Engineer: One glutamate on our target, a DUF503 domain-containing protein from Gammaproteobacteria, takes hydrogen bonds from four residues of the starting nanobody.

The target is: MSDHTFCMTLLIIELLIPHAQSLKDKRSGLRGLKDRIRSRFNASVAEVGYQDKWQRSVLAVSLVSSDKRQLESNVARIRRLCAEATDLEIVSIAQEWL

The starting binder is: QVQLVESGGGLVQPGGSLRLSCAASGFTFSEHVLTWVRQAPGKGPEWIATISQRLHTFYDDSTKGRFTISRDNAKNTLYLQMTSLKPEDTALYYCAKYEVVVIRGKIGRKMYRGPGTQVTVSS

Predicted structure:
């Protein structure tokens, strides 16, 4: 029986969007972050919580690679990207290896 | 170890005011979103207010305009200023720090809280 040839990880990111005054504002404020995560890390990103709330969101981010160290590095970079976003604030980020 | 210790509760007449404090230790206070929650006997917990790292505030509708959440990051202390208190505000008040968790593909939350401080609003 061979060892694994790939790894997969899931991030769950809970966010506050303090200045959103509509669902449109929220979607606009989140779009830049979601697009950067998708393109920089070749990740899948979906909103999975608080879809009908203006000032809160939960994002799910999934990553796959054959190299676990690459995923650990990418997760650290995603955490920093989220922390540096100016119009969003992070409540918490959880990670699960799949 | 995360520790949160509330103080400032007591007995107050309707229309009165109290200021609650929550002393925090065991984590980098300034980097976390913090929350006040209350629980009346026989009822579930009720979220009151949240304050972010950048000092944005969020309130439940029932206490908006009467309660003010604030924080002093230099003193690792969270505050709740309560005014125009009503008998229905009677509850155990505690501060909380939430973290999202994922266990086997399910999203949950872990709550860290103190033992609480009792607020009683009565004649």
């Amino acid at each position: 029986m061979s060892d694994h040839t790939f790894c997969m990880t899931l991030l769950i990111i809970e966010l506050l969007i303090p200045h959103a005054q509509s669902l449109k504002d929220k979607r606009s404020g989140l779009r830049g972050l979601k697009d950067r995560i998708r393109s920089r890390f070749n990740a899948s990103v979906a909103e999975v919580g608080y879809q009908d709330k203006w000032q809160r969101s939960v994002l799910a981010v999934s990553l796959v690679s054959s190299d676990k160290r690459q995923l650990e590095s990418n997760v650290a970079r995603i955490r920093r990207l989220c922390a540096e976003a100016t119009d969003l604030e992070i409540v918490s980020i959880a990670q699960e290896w799949l | 170890q995360v520790q949160l210790v509330e103080s400032g509760g007591g007995l107050v007449q309707p229309g009165g005011s109290l200021r609650l404090s929550c002393a925090a230790s065991g984590f980098t206070f300034s980097e976390h979103v913090l929350t006040w929650v209350r629980q009346a006997p026989g009822k579930g917990p009720e979220w009151i207010a949240t304050i972010s790292q950048r000092l944005h505030t969020f309130y439940d509708d029932s206490t908006k305009g009467r309660f003010t959440i604030s924080r002093d990051n230099a003193k690792n202390t969270l505050y709740l200023q309560m005014t125009s208190l009503k008998p229905e505000d009677t509850a155990l008040y505690y501060c909380a720090k939430y973290e999202v968790v994922v266990i086997r593909g399910k999203i949950g939350r872990k709550m860290y809280r103190g033992p609480g401080t009792q607020v009683t609003v009565s004649s």

How do they fit together?

Analyst: The structures are predictions, and every change in binding is computed from them rather than measured. Numbering sequentially along each chain, that glutamate is E89, held by the binder's S52, Q53, R54 and H56 in CDR2. The binder's CDR3 lies across target strands carrying I12, E14 and S92 through E96. Each round is compared with the reference, the best design so far.

Engineer: What's the likely effect of G105→L in the binder?

Analyst: Likely no real change. This CDR3 glycine only grazes target E96. Leucine reaches target L98, while binder H56 stops packing against target H19, so gain and loss may cancel. The starting design remains the reference.

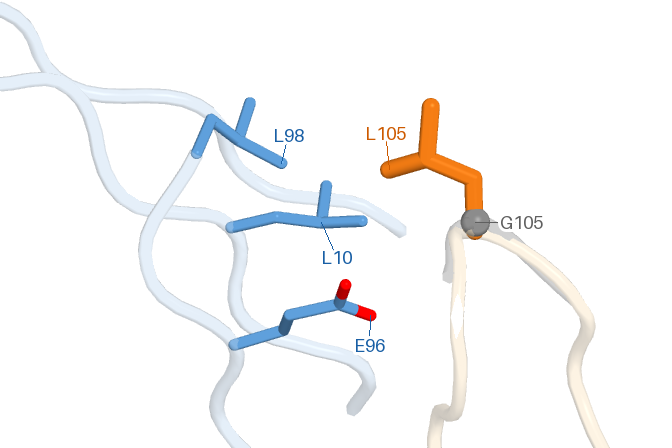
G105→L is shown with the old residue in gray, the new one in orange, and target L10, E96 and L98 in blue. These views use one predicted model apiece and draw its polar contacts as dashes; the text goes by what most predictions agree on, which may be fewer bonds.

Engineer: Does F58→S + Y98→I make it bind better?

Analyst: No, it is predicted to bind worse. Binder F58 in CDR2 rests on target L16, P18 and Q55, while Y98 in CDR3 brushes target V91 and S92. The variant can't be placed reliably. Losing the F58 ring is a plausible cause, but the swaps aren't separated, and neither is kept.

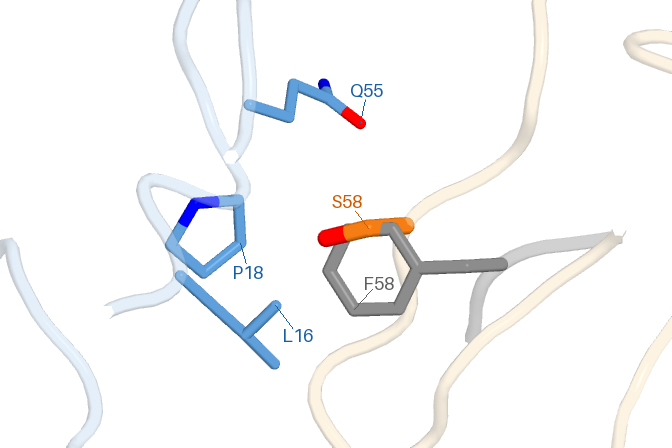
F58→S is shown beside target L16, P18 and Q55.

Engineer: What would you expect from F58→R + Y98→L?

Analyst: Expect much weaker binding. There is no dependable pose to inspect. Arginine would put a charge against the nonpolar L16 and P18 of the target, though the second swap may contribute too. The reference stands.

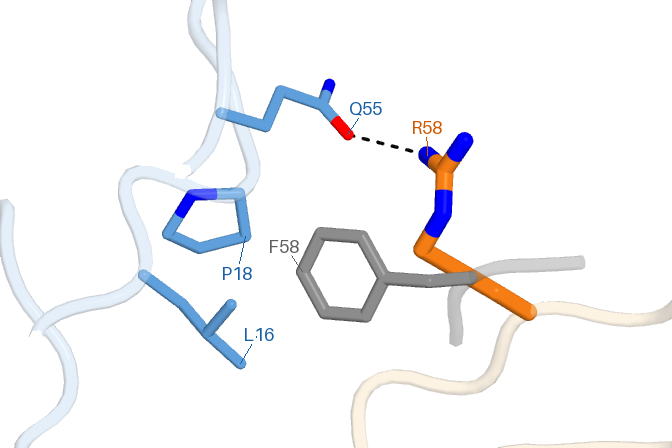
F58→R is shown beside target L16, P18 and Q55.

Engineer: Does H56→Y tighten or loosen the modelled complex?

Analyst: It tightens it in the prediction. Like histidine, tyrosine packs against target P18 and H19 and hydrogen-bonds to H19, but it trades a hydrogen bond to target E89 for packing. Binder S52 now packs against E89 too, and binder R54 gains a salt bridge to it. The larger ring may settle CDR2 around the glutamate. This becomes the reference.

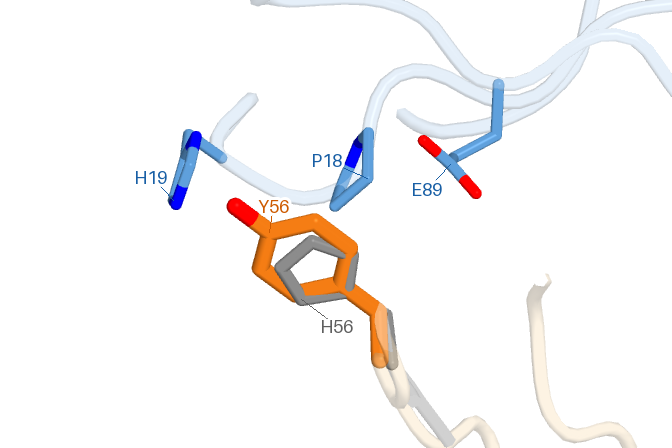
H56→Y is shown with target P18, H19 and E89.

Engineer: Can Y56→V be regarded as beneficial?

Analyst: No, it is predicted to be strongly detrimental. No reliable pose emerges, but valine is probably too short to span target P18, H19 and E89, and its side chain cannot hydrogen-bond. Tyrosine stays.

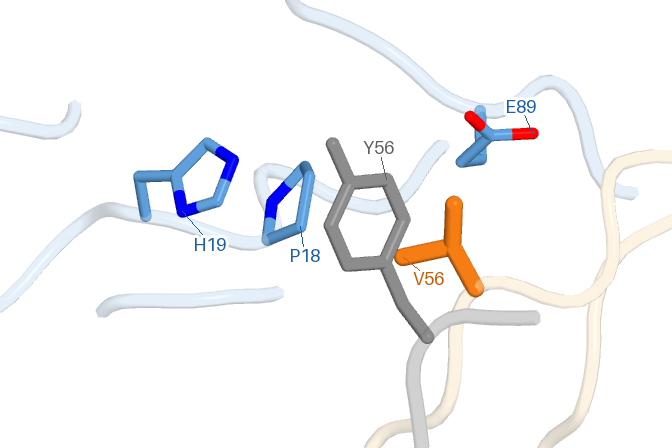
Y56→V is shown with target P18, H19 and E89.

Engineer: Would Y98→F + I103→R make the binder better?

Analyst: Probably, yes. Phenylalanine skims target V91 and S92, as tyrosine does. Further along CDR3, I103 has no stable contact, whereas arginine just reaches target E96, and binder R104 recovers the backbone hydrogen bond to E96 seen in the starting design. Attraction between opposite charges might help, but neither swap can take sole credit. Both enter the reference.

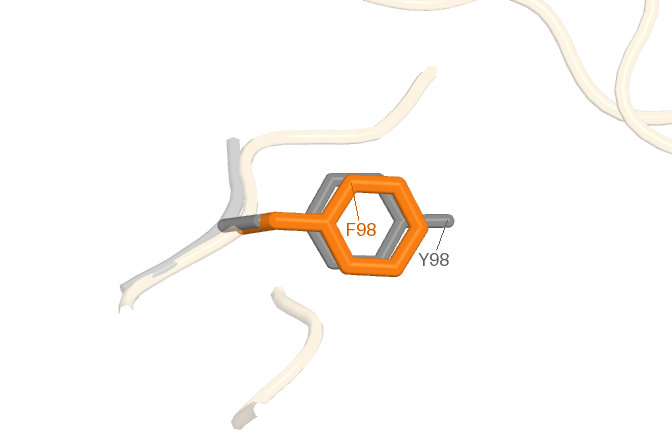
Y98→F is shown with no target residue near enough to draw.

Engineer: What's the likely effect of G105→N?

Analyst: Likely a loss in binding. In this reference, the glycine's backbone hydrogen-bonds to target E96, while asparagine makes no lasting contact. It may favor a loop shape that pulls the backbone away. The swap is dropped.

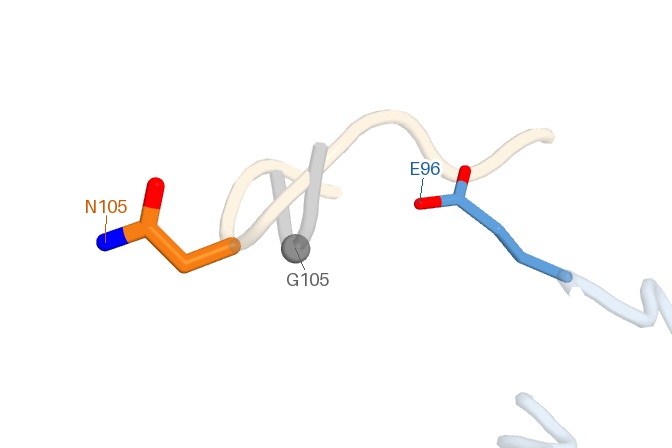
G105→N is shown near target E96.

Engineer: Does R104→N + G105→L improve binding?

Analyst: Yes, predicted binding goes up. Both positions make backbone hydrogen bonds to target E96 before and after, so the contacts don't explain the gain. Leucine alone looks neutral in the starting design, but that different background doesn't establish asparagine as the cause. The pair joins the reference.

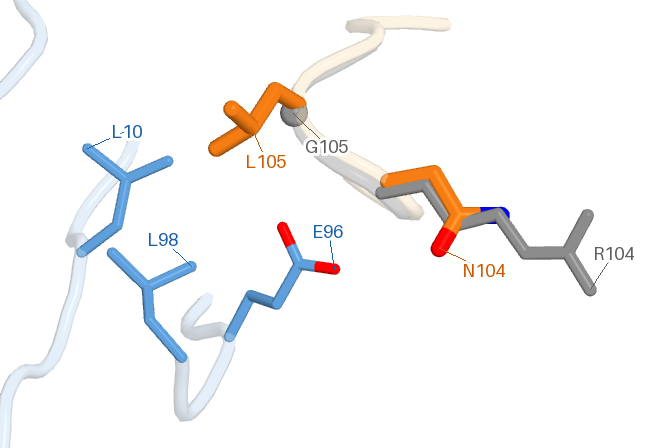
R104→N + G105→L is shown with target L10, E96 and L98.

Engineer: What would you expect from L105→H + R109→K?

Analyst: Expect far weaker binding. Histidine loses the backbone hydrogen bond to target E96. At 109, also in CDR3, lysine keeps arginine's salt bridge to target E14, stays near the positive target R56, and adds a hydrogen bond to target Y50. That points toward histidine as the problem, without clearing lysine. Neither is kept.

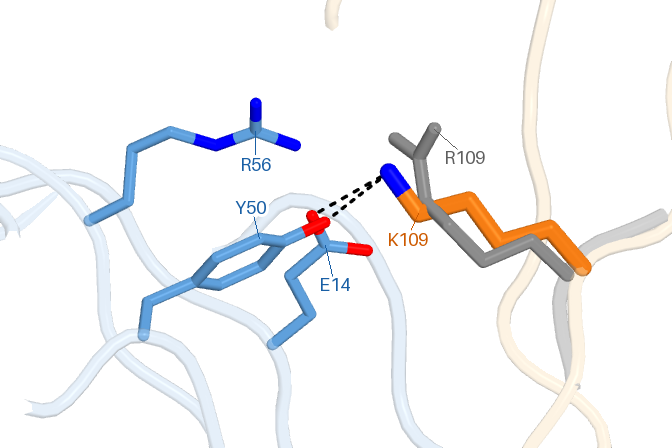
R109→K is shown with target E14, Y50 and R56.

Engineer: Does R54→K + F58→S tighten or loosen the complex?

Analyst: It loosens the modelled complex. Lysine still packs against target E89 and bonds to the backbone of target A85, but loses the hydrogen bonds to target L88 and E89, along with the salt bridge. Serine gives up all the packing of binder F58. Binder V102 gains contact with target A94, apparently too little to compensate. The reference is unchanged.

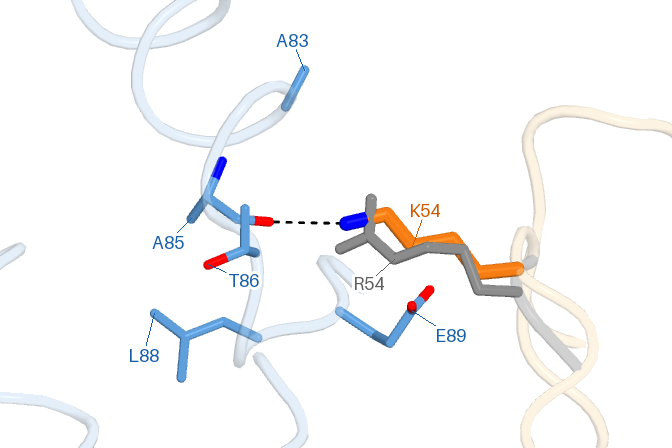
R54→K is shown with target A83, A85, T86, L88 and E89.

Engineer: Can R103→K + I107→Y be regarded as beneficial?

Analyst: No, it is predicted to be inconsequential. Lysine, like arginine, only brushes target E96. In CDR3, tyrosine keeps isoleucine's packing against target I12 and V48, adding target V58 and a hydrogen bond to the V48 backbone. Binder V102 and L105 also gain packing. Why the extra contacts bring no benefit is unclear, and the reference stands.

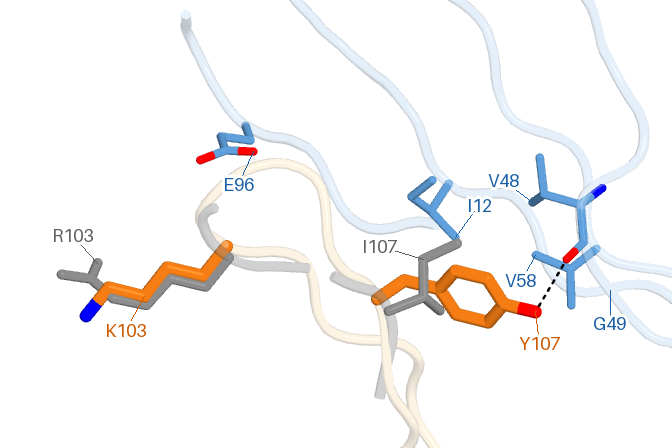
R103→K + I107→Y is shown with target I12, V48, V58 and E96.

Engineer: Would R54→L + L105→I make the binder better?

Analyst: Probably not; it looks far worse. Isoleucine preserves the backbone bond to target E96. Leucine at 54, however, loses the salt bridge to target E89 and the hydrogen bonds to the target backbone at A85 and L88. Binder S52, Q53 and Y56 each lose an E89 contact too, suggesting that arginine organizes its neighbors. Both swaps are dropped.

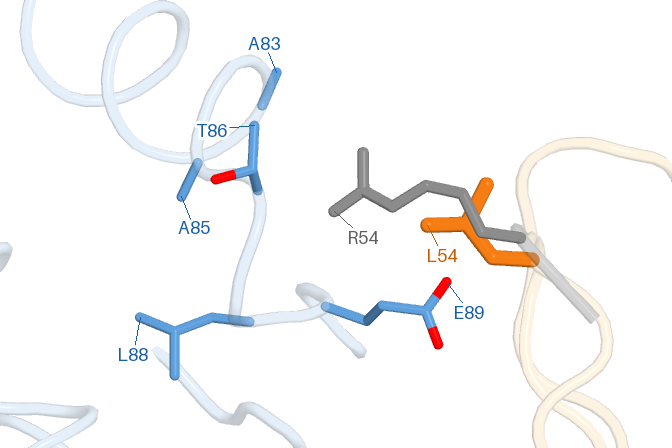
R54→L is shown with target A83, A85, T86, L88 and E89.

Engineer: What's the likely effect of V100→L + I107→W?

Analyst: Likely a loss in binding. Binder V100 in CDR3 sits against target I12, S92, I93 and A94. Leucine keeps that packing but loses the backbone hydrogen bond to S92. Tryptophan extends onto target G49, Y50 and V58 and bonds to the target V48 backbone, yet binder V33, Y56 and E99 each lose a contact. The added bulk may shift the whole binder. Neither swap is kept.

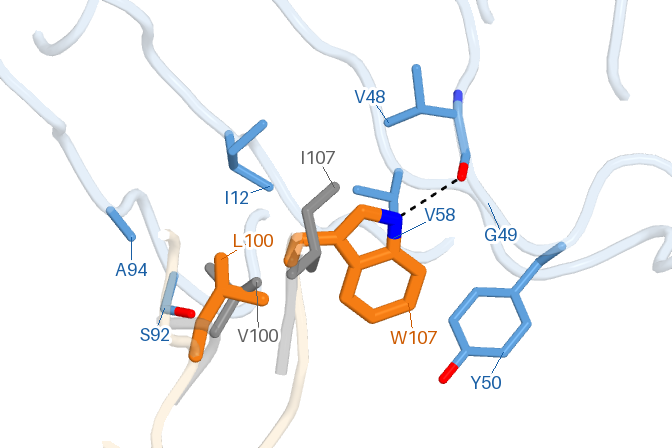
V100→L + I107→W is shown with target I12, V48, Y50, V58, S92 and A94.

Engineer: Does V100→L alone make it bind better?

Analyst: No, it is predicted to bind far worse. Here leucine retains the bond to target S92, but leaves target I93 and A94 and meets target E14. Binder V102 gains packing, while binder E99 loses target S92 and binder I107 loses target V48. Both leucine variants suggest that this spot suits the more compact valine, which stays.

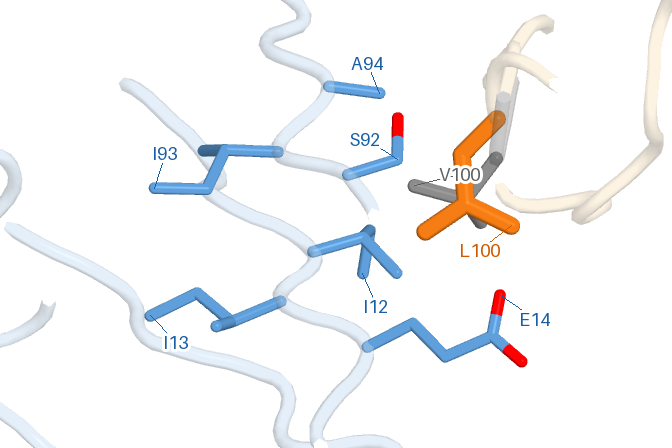
V100→L is shown with target I12, E14, S92, I93 and A94.

Engineer: What would you expect from V101→F + R109→N?

Analyst: Weaker binding, likely. Either residue at CDR3 position 101 hardly reaches target A94. Asparagine removes a positive charge near target R56, but forfeits the salt bridge to target E14, and binder V100 loses contact with A94. The bridge may matter more than the repulsion, though the pair leaves that open. The reference holds.

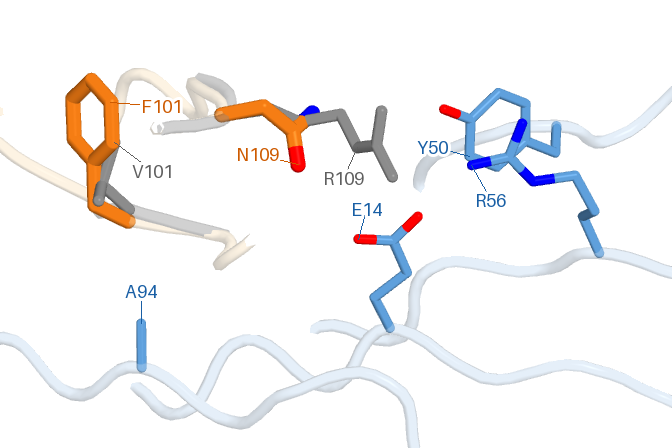
V101→F + R109→N is shown with target E14, Y50, R56 and A94.

Engineer: Does V100→K + I107→Y tighten or loosen the complex?

Analyst: It greatly loosens the modelled complex, leaving no trustworthy pose. Since I107→Y is tolerated alongside R103→K, suspicion falls on position 100, where a long, charged side chain would face the largely nonpolar patch around target I12 and A94. Neither swap is kept.

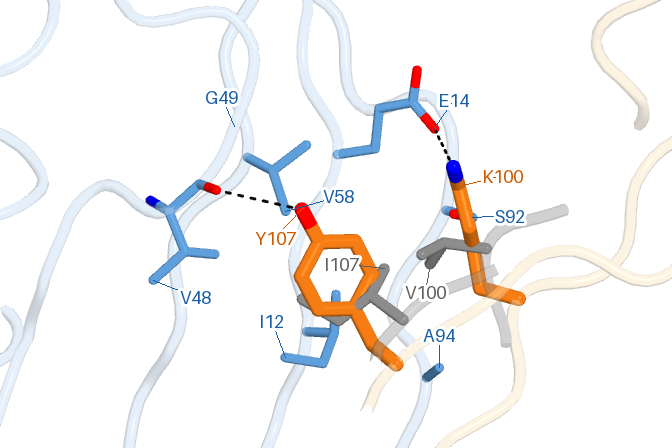
V100→K + I107→Y is shown with target I12, E14, V48, V58, S92 and A94.

Engineer: Which design comes out best overall?

Analyst: The one carrying H56→Y + Y98→F + I103→R + R104→N + G105→L. It is predicted to bind far better than the start, with moderate confidence in its interface.

Its sequence is: QVQLVESGGGLVQPGGSLRLSCAASGFTFSEHVLTWVRQAPGKGPEWIATISQRLYTFYDDSTKGRFTISRDNAKNTLYLQMTSLKPEDTALYYCAKFEVVVRNLKIGRKMYRGPGTQVTVSS

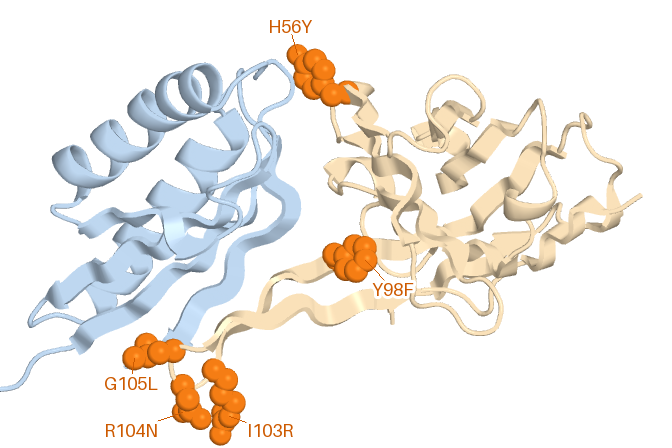
The final complex is shown with the target in pale blue, the binder in pale orange and the changed side chains as orange spheres.

Engineer: So what does this target want from a binder?

Analyst: The predictions favor a CDR2 gathered around target E89. Binder S52 and Q53 supply hydrogen bonds, arginine at 54 reaches both the charge and the nearby target backbone, and tyrosine at 56 spans to target P18 and H19. Binder F58 and CDR1's V33 give target L16 nonpolar cover.

In CDR3, they favor compact valine at 100, hydrophobic packing from 102 and 107 onto target I12, and backbone bonds from 104 and 105 to target E96. Arginine at 109 pairs with target E14. Binder F98 with R103, and N104 with L105, are supported only as pairs.

They disfavor valine at 56, leucine at 100 and asparagine at 105. Paired swaps also warn against replacing binder R54, F58 or R109, or putting lysine at 100. Larger rings at 107 add contacts, but no design carrying one is predicted to bind better.